Fitting a helical minibinder to a phasin domain

A long, largely oily helical surface poses a problem of fit: a partner must cover exposed aliphatic and aromatic side chains while accommodating the polar groups among them. The target here was such a surface on a phasin domain-containing protein from unclassified Candidatus Dadabacteria. All structures and outcomes were computed, with effects judged by comparing predicted interfaces, and nothing was measured.

Target sequence: MPQTKKATPKKEAKSEGKKEILYDLNGLVKENYLIGLDSAHSLLEENKRLMDAQIEQLRKIQNDCAEQVKSAFSKLPKEYSSLGISEKLDRIVEFQNNFYTTFKKMSDNYSKELLDLNQKSAERAFSALDKYVSAFTS

Starting binder, 93 residues: YSLAKAIKALKKAIKGLKKFVTKAEKKYKVYKKAEKALKKDKDDDDDAKKKLKKIKKELKELKKEAEKQLKKYLKALFGIFFAFFFDFFGGGA

Predicted structure:
Amino acid sequence: MPQTKKATPKKEAKSEGKKEILYDLNGLVKENYLIGLDSAHSLLEENKRLMDAQIEQLRKIQNDCAEQVKSAFSKLPKEYSSLGISEKLDRIVEFQNNFYTTFKKMSDNYSKELLDLNQKSAERAFSALDKYVSAFTS
Amino acid sequence: YSLAKAIKALKKAIKGLKKFVTKAEKKYKVYKKAEKALKKDKDDDDDAKKKLKKIKKELKELKKEAEKQLKKYLKALFGIFFAFFFDFFGGGA
């Protein structure tokens, strides 16, 4: 024999109205968070694109500068070859290319870490919101 | 550090290096021509020996200045590295 006490229509309607408001609020908070996350994701992608473009521009500028320096020193007499200027310039170019490889790795890692953090933050925030809603609807 | 300032400093260092090389090339040719003329005259007078010694000293100083110009270029190059690192990784906003 079920002895379920029906809440008064006013109390039951008020309780159902609070549940609907909490579900609607939870949905609005999640929606606003996802809009913010999409905006942050778009900004991170644009920042990554700008960073990669800057790295490539610097690579071109410094390679052009290295060629200009090589060309300039090649005009000096061969007695200057004892200073090892050509060998030093070749080492500098190699060092520059290693710098740009390192910058690219930093750019890739930085963007990857920020995107991963954003996803984990969203998962944690939504889990917390669902727990709050559950606590108030039980 | 500013990346724009670092790029400007690198371009300035290259411009100075190119000016030095043009000057050094011209000075080297003048000094070698004078050296050849003094040796060709082949007088054992002390005045010619003093002039040759002065020319050799001046050529040595040009080599030292070439190394100095290369060091200026290297300093500007490292400035680019640190300025880029600071702009993207060093301190946020």

Both binder helices lay against the target. Each candidate was made from, and compared with, the parent sequence, meaning the best design at that point. Replacements always refer to the binder.

Predicted binding after Leu17Ile, in the first helix, was better than that of the parent sequence. Both side chains rested against target Val69 and Phe73. Elsewhere, binder Leu70 reached target Ile85 and binder Tyr73 gained a hydrogen bond to the backbone of target Ala66, while binder Ile14 left target Gln68. The branched isomer may have seated the helices more favorably. Ile17 was carried forward.

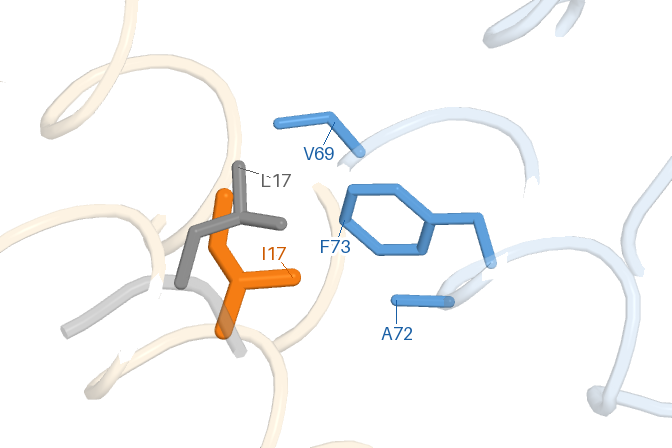
Leu17Ile beside target Val69, Ala72 and Phe73, with the old side chain gray, the new one orange and target residues blue. Here and below, any dashes link polar atoms that lie close in one sampled model; a bond that most other predictions lack is treated as absent in the text.

Under Val21Pro with Ile80Gly, modelled binding was far worse, and the binder could no longer be placed reliably. Val21 had lain against target Ala72, Phe73, Lys75 and Leu76, whereas Ile80, in the second helix, only grazed target Leu58 and Gln62. Proline and glycine both tend to destabilize helices, so either could have been responsible. Both were discarded.

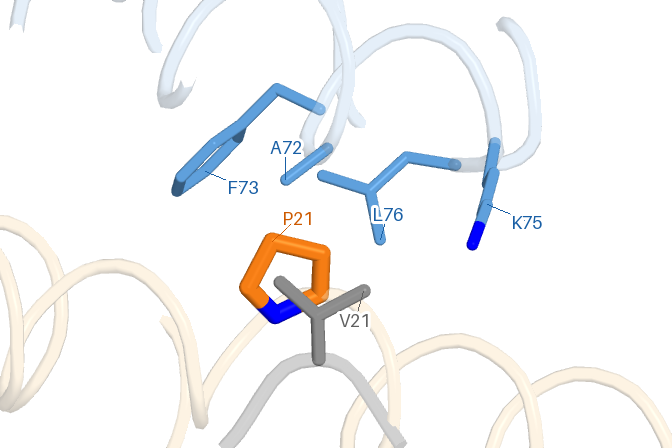
Val21Pro with target Ala72, Phe73, Lys75 and Leu76.

With Phe81Arg, in the second helix, the binder was expected to bind about equally well. Phenylalanine had met target Gln96, Phe99 and Tyr100; arginine met Phe95 and Phe99. Its long chain and flat guanidinium can lie against aromatic rings, which may have compensated. Phe81 stayed.

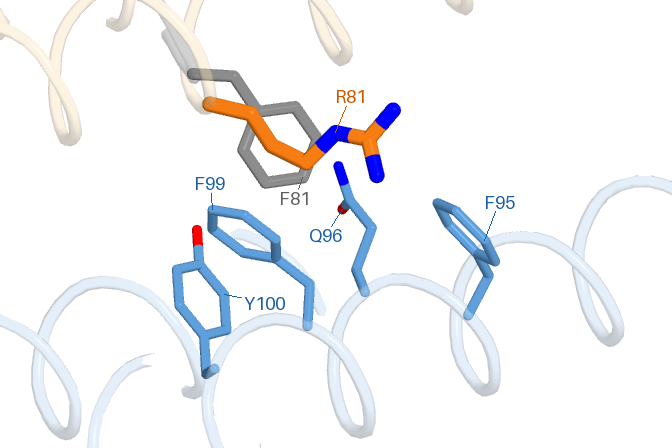
Phe81Arg with target Phe95, Gln96, Phe99 and Tyr100.

Per the model, Ile14Val moved binding upward. The smaller side chain kept target Cys65 and Val69 and added Gln68, while binder Ile7 came against target Leu58 and binder Lys18 against Gln68. Trimming a methyl group perhaps let the first helix settle closer. Val14 joined the parent sequence.

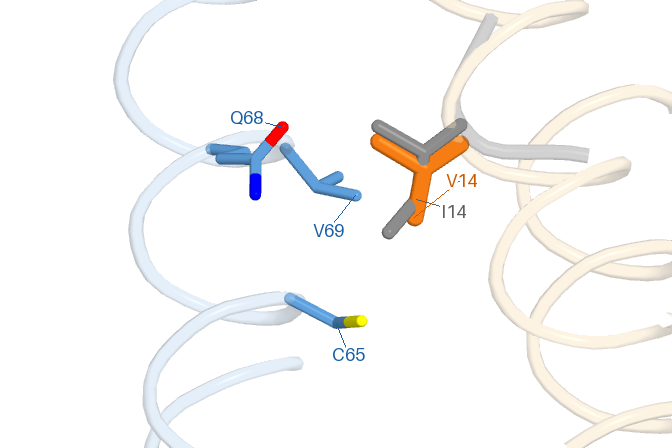
Ile14Val with target Cys65, Gln68 and Val69.

The Phe85Met candidate roughly matched the parent sequence in predicted binding. Near the end of the second helix, the contact shifted from target Phe103 to Phe99, apparently an even trade of aromatic partners for a side chain that remained hydrophobic. It was not retained.

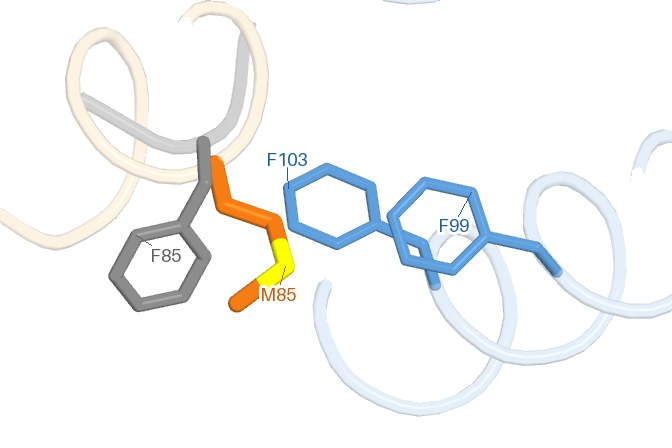
Phe85Met with target Phe99 and Phe103.

In this binder, Tyr73Phe left computed binding essentially unaltered. Removing the hydroxyl cost the hydrogen bond to the backbone of target Ala66, but the ring kept target Val69 and Leu89 and also lay against Cys65 and Ala66. The ring therefore seemed to matter more than its hydroxyl. Tyr73 stayed.

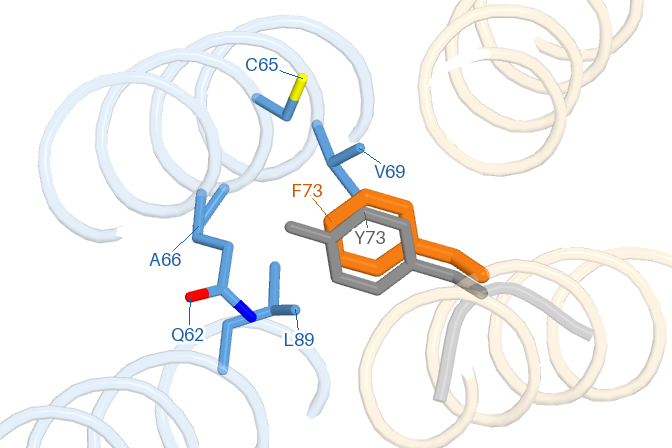
Tyr73Phe with target Gln62, Cys65, Ala66, Val69 and Leu89.

Predicted binding after Val14Trp was far worse than that of the parent sequence. Valine had nestled against target Cys65, Gln68 and Val69; with tryptophan, no trustworthy arrangement of the complex emerged. The indole was probably too large for this close approach between helices, and it was rejected.

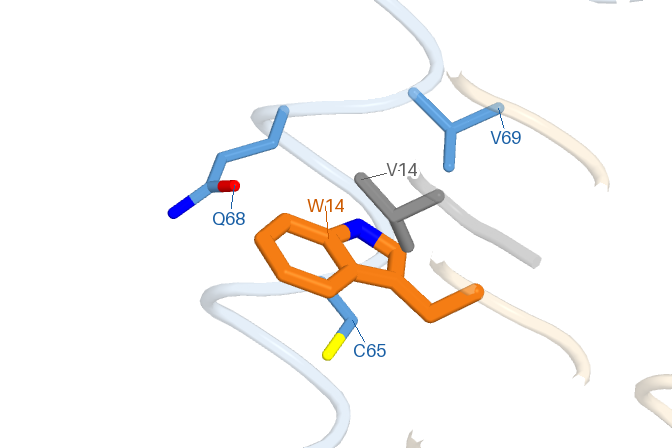
Val14Trp with target Cys65, Gln68 and Val69.

Under Val14Trp together with Lys63Arg, modelled binding was far worse, again without a dependable placement. Lys63, in the second helix, had touched target Glu79 and Tyr80. Since Val14Trp alone had been enough to cause such a loss, little could be inferred about arginine. Neither was kept.

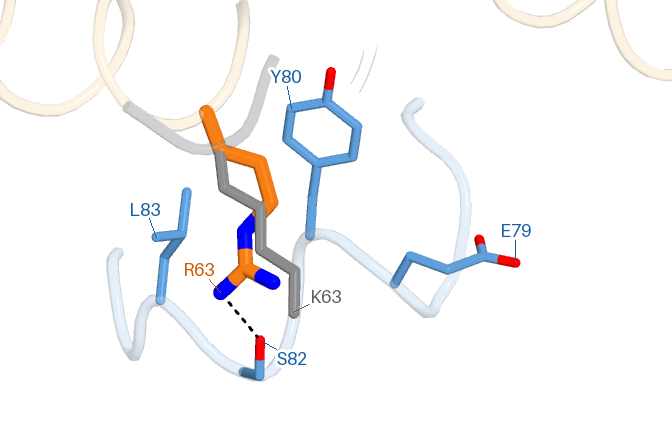
Lys63Arg with target Glu79, Tyr80, Ser82 and Leu83.

When Phe81Arg was made in the parent sequence now carrying Val14, the binder was expected to bind about equally well. Arginine preserved the contacts with target Phe95, Gln96 and Phe99 and gave up Tyr100. This agreed with the earlier suggestion that it could stand in for the ring. Phe81 remained.

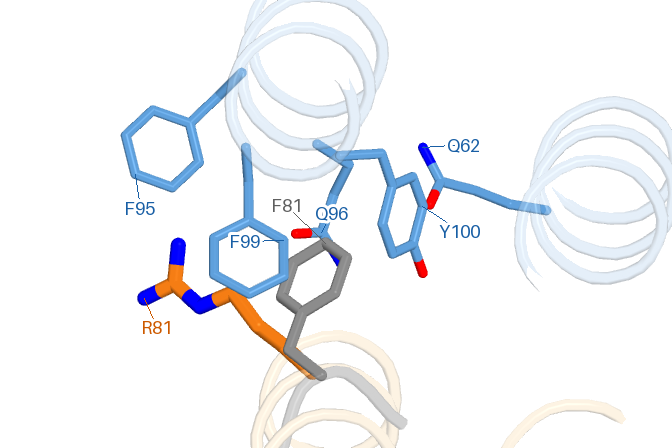
Phe81Arg with target Gln62, Phe95, Gln96, Phe99 and Tyr100.

Per the model, Val14Leu moved binding neither up nor down appreciably. Leucine touched the same target Cys65, Gln68 and Val69, and binder Val21 picked up target Lys75. Since leucine is as large as isoleucine, size alone could not explain valine's earlier gain; shape probably mattered too. Val14 stayed.

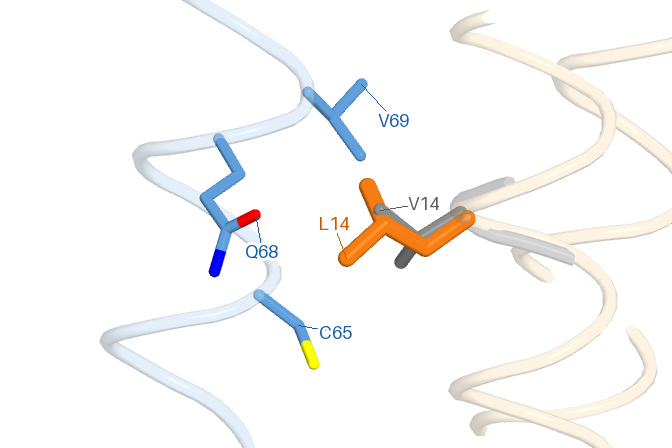
Val14Leu with target Cys65, Gln68 and Val69.

The candidate combining Glu25Leu and Leu70Phe outperformed the parent sequence in predicted binding. In the first helix, Glu25 had only brushed target Lys75 and Leu76, whereas leucine settled against both. In the second, Phe70 kept leucine's contacts with target Ile85, Lys88 and Leu89 and extended to Val69 and Phe73. Binder Lys63 also gained a hydrogen bond to target Ser82, though binder Val21 left target Phe73. Fuller hydrophobic coverage plausibly helped, but neither replacement was tested alone. Both were carried forward.

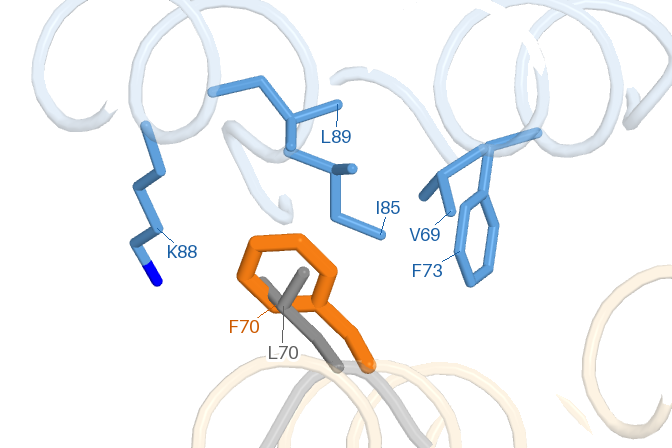
Leu70Phe with target Val69, Phe73, Ile85, Lys88 and Leu89.

In this binder, Ala24Gly with Tyr28His made little difference to computed binding. Glycine lost alanine's marginal contact with target Leu76. Histidine stayed against target Pro77 and Tyr80, as tyrosine had, and hydrogen-bonded to Glu79 and Tyr80. Binder Lys32 formed a salt bridge with Glu79, while binder Leu25 slid from target Lys75 and Leu76 to Pro77. Polar gains may have offset lost packing. The pair was set aside.

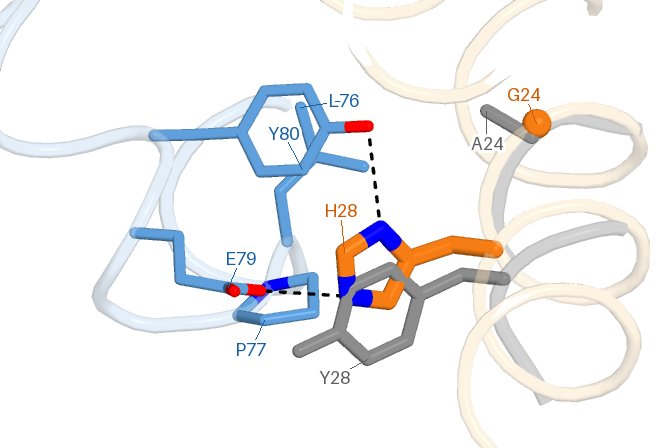
Tyr28His and Ala24Gly with target Leu76, Pro77, Glu79 and Tyr80.

Predicted binding after Phe85Met, now alongside Leu25 and Phe70, was on par with that of the parent sequence. Methionine again exchanged target Phe103 for Phe99, suggesting that this position did not require a ring. Phe85 remained.

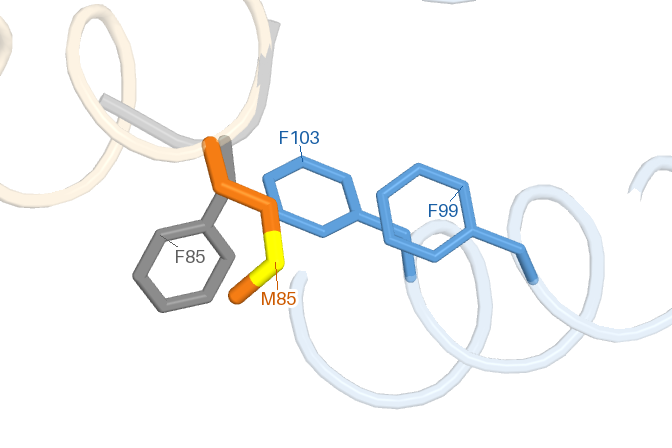
Phe85Met with target Phe99 and Phe103.

Under Phe88Gln, modelled binding was largely unaffected. Glutamine lost phenylalanine's contact with target Met51, kept Phe103 and hydrogen-bonded to Gln54. At this end of the site, a polar partner seemed able to make up for lost hydrophobic contact. Phe88 stayed.

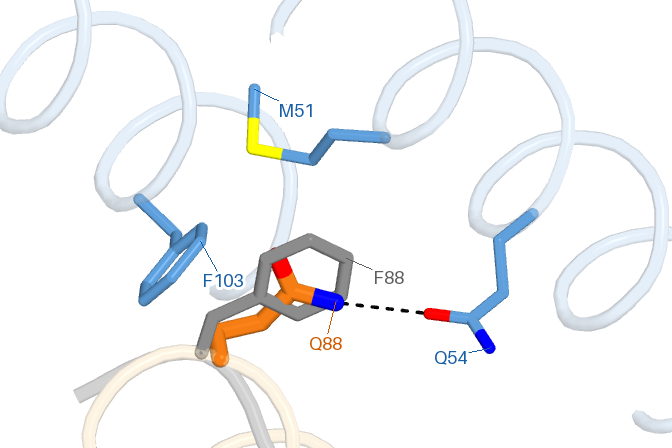
Phe88Gln with target Met51, Gln54 and Phe103.

With Leu77Gln, in the second helix, the binder was expected to bind about equally well. Leucine had leaned on target Gln62; glutamine did likewise, added a hydrogen bond to it and reached target Ile92. The cost of taking an amide out of water may have cancelled these gains. Leu77 stayed.

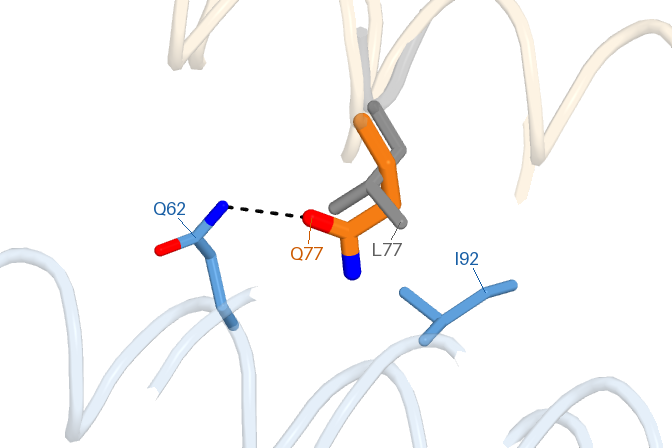
Leu77Gln with target Gln62 and Ile92.

Per the model, Leu59Trp shifted binding in neither direction to any real extent. Leucine, in the second helix, had scarcely reached target Tyr80. Tryptophan lay against it and Pro77 and hydrogen-bonded to target Glu79, but binder Tyr28 lost Glu79 and Tyr80. The indole apparently took over a neighbor's role, and it was not retained.

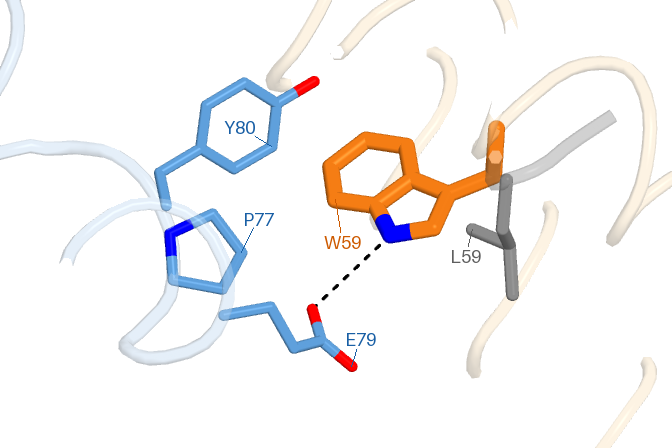
Leu59Trp with target Pro77, Glu79 and Tyr80.

The Lys63Glu candidate about matched the parent sequence in predicted binding. Glutamate kept target Tyr80 and Leu83 but lost lysine's hydrogen bonds to target Ser82 and the Glu79 backbone. Binder Lys32 gained a salt bridge to Glu79, and the backbone of binder Leu59 bonded to Tyr80, while binder Leu25 and Ala66 shed contacts. This rearrangement may have absorbed the charge reversal. Lys63 stayed.

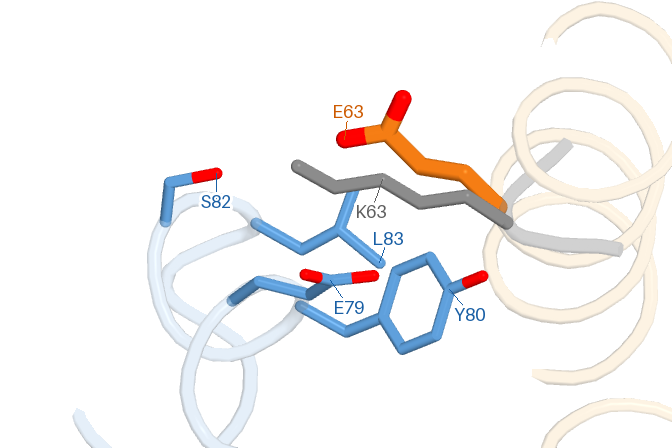
Lys63Glu with target Glu79, Tyr80, Ser82 and Leu83.

The best design overall carried Ile14Val, Leu17Ile, Glu25Leu and Leu70Phe. Its predicted binding was far better than that of the starting binder, and its interface was modelled with confidence.

Final sequence: YSLAKAIKALKKAVKGIKKFVTKALKKYKVYKKAEKALKKDKDDDDDAKKKLKKIKKELKELKKEAEKQFKKYLKALFGIFFAFFFDFFGGGA

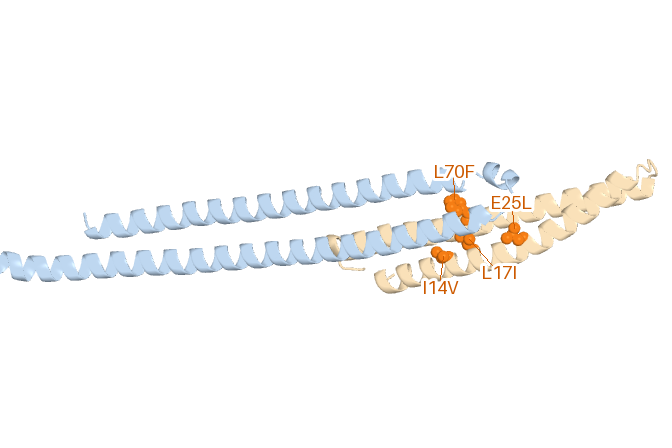
The final complex, with the target pale blue, the binder pale orange and side chains that differ from the start as orange spheres.

The predictions favored a closely fitted hydrophobic center. Target Cys65, Gln68 and Val69 suited a compact aliphatic residue at binder position 14, valine or leucine, and target Val69 and Phe73 suited isoleucine at 17. Binder Phe70, spanning target Val69 to Leu89, was favored together with Leu25 against target Lys75 and Leu76. Binder Val21 covered target Ala72 and Leu76, and position 73 accepted either tyrosine or phenylalanine.

Toward one end, binder Phe78, Phe81, Phe84, Phe85, Phe88 and Phe89 covered the target's aromatic stretch from Phe95 to Phe103. Individually, 81 tolerated arginine, 85 methionine and 88 glutamine, as nearby 77 did glutamine. At the other end, binder Tyr28 and Lys63 engaged the region around target Glu79 and Tyr80, where alternative hydrogen bonds and salt bridges brought no net predicted gain. The predictions argued against tryptophan at 14, and against combining proline at 21 with glycine at 80 within the contacting helices.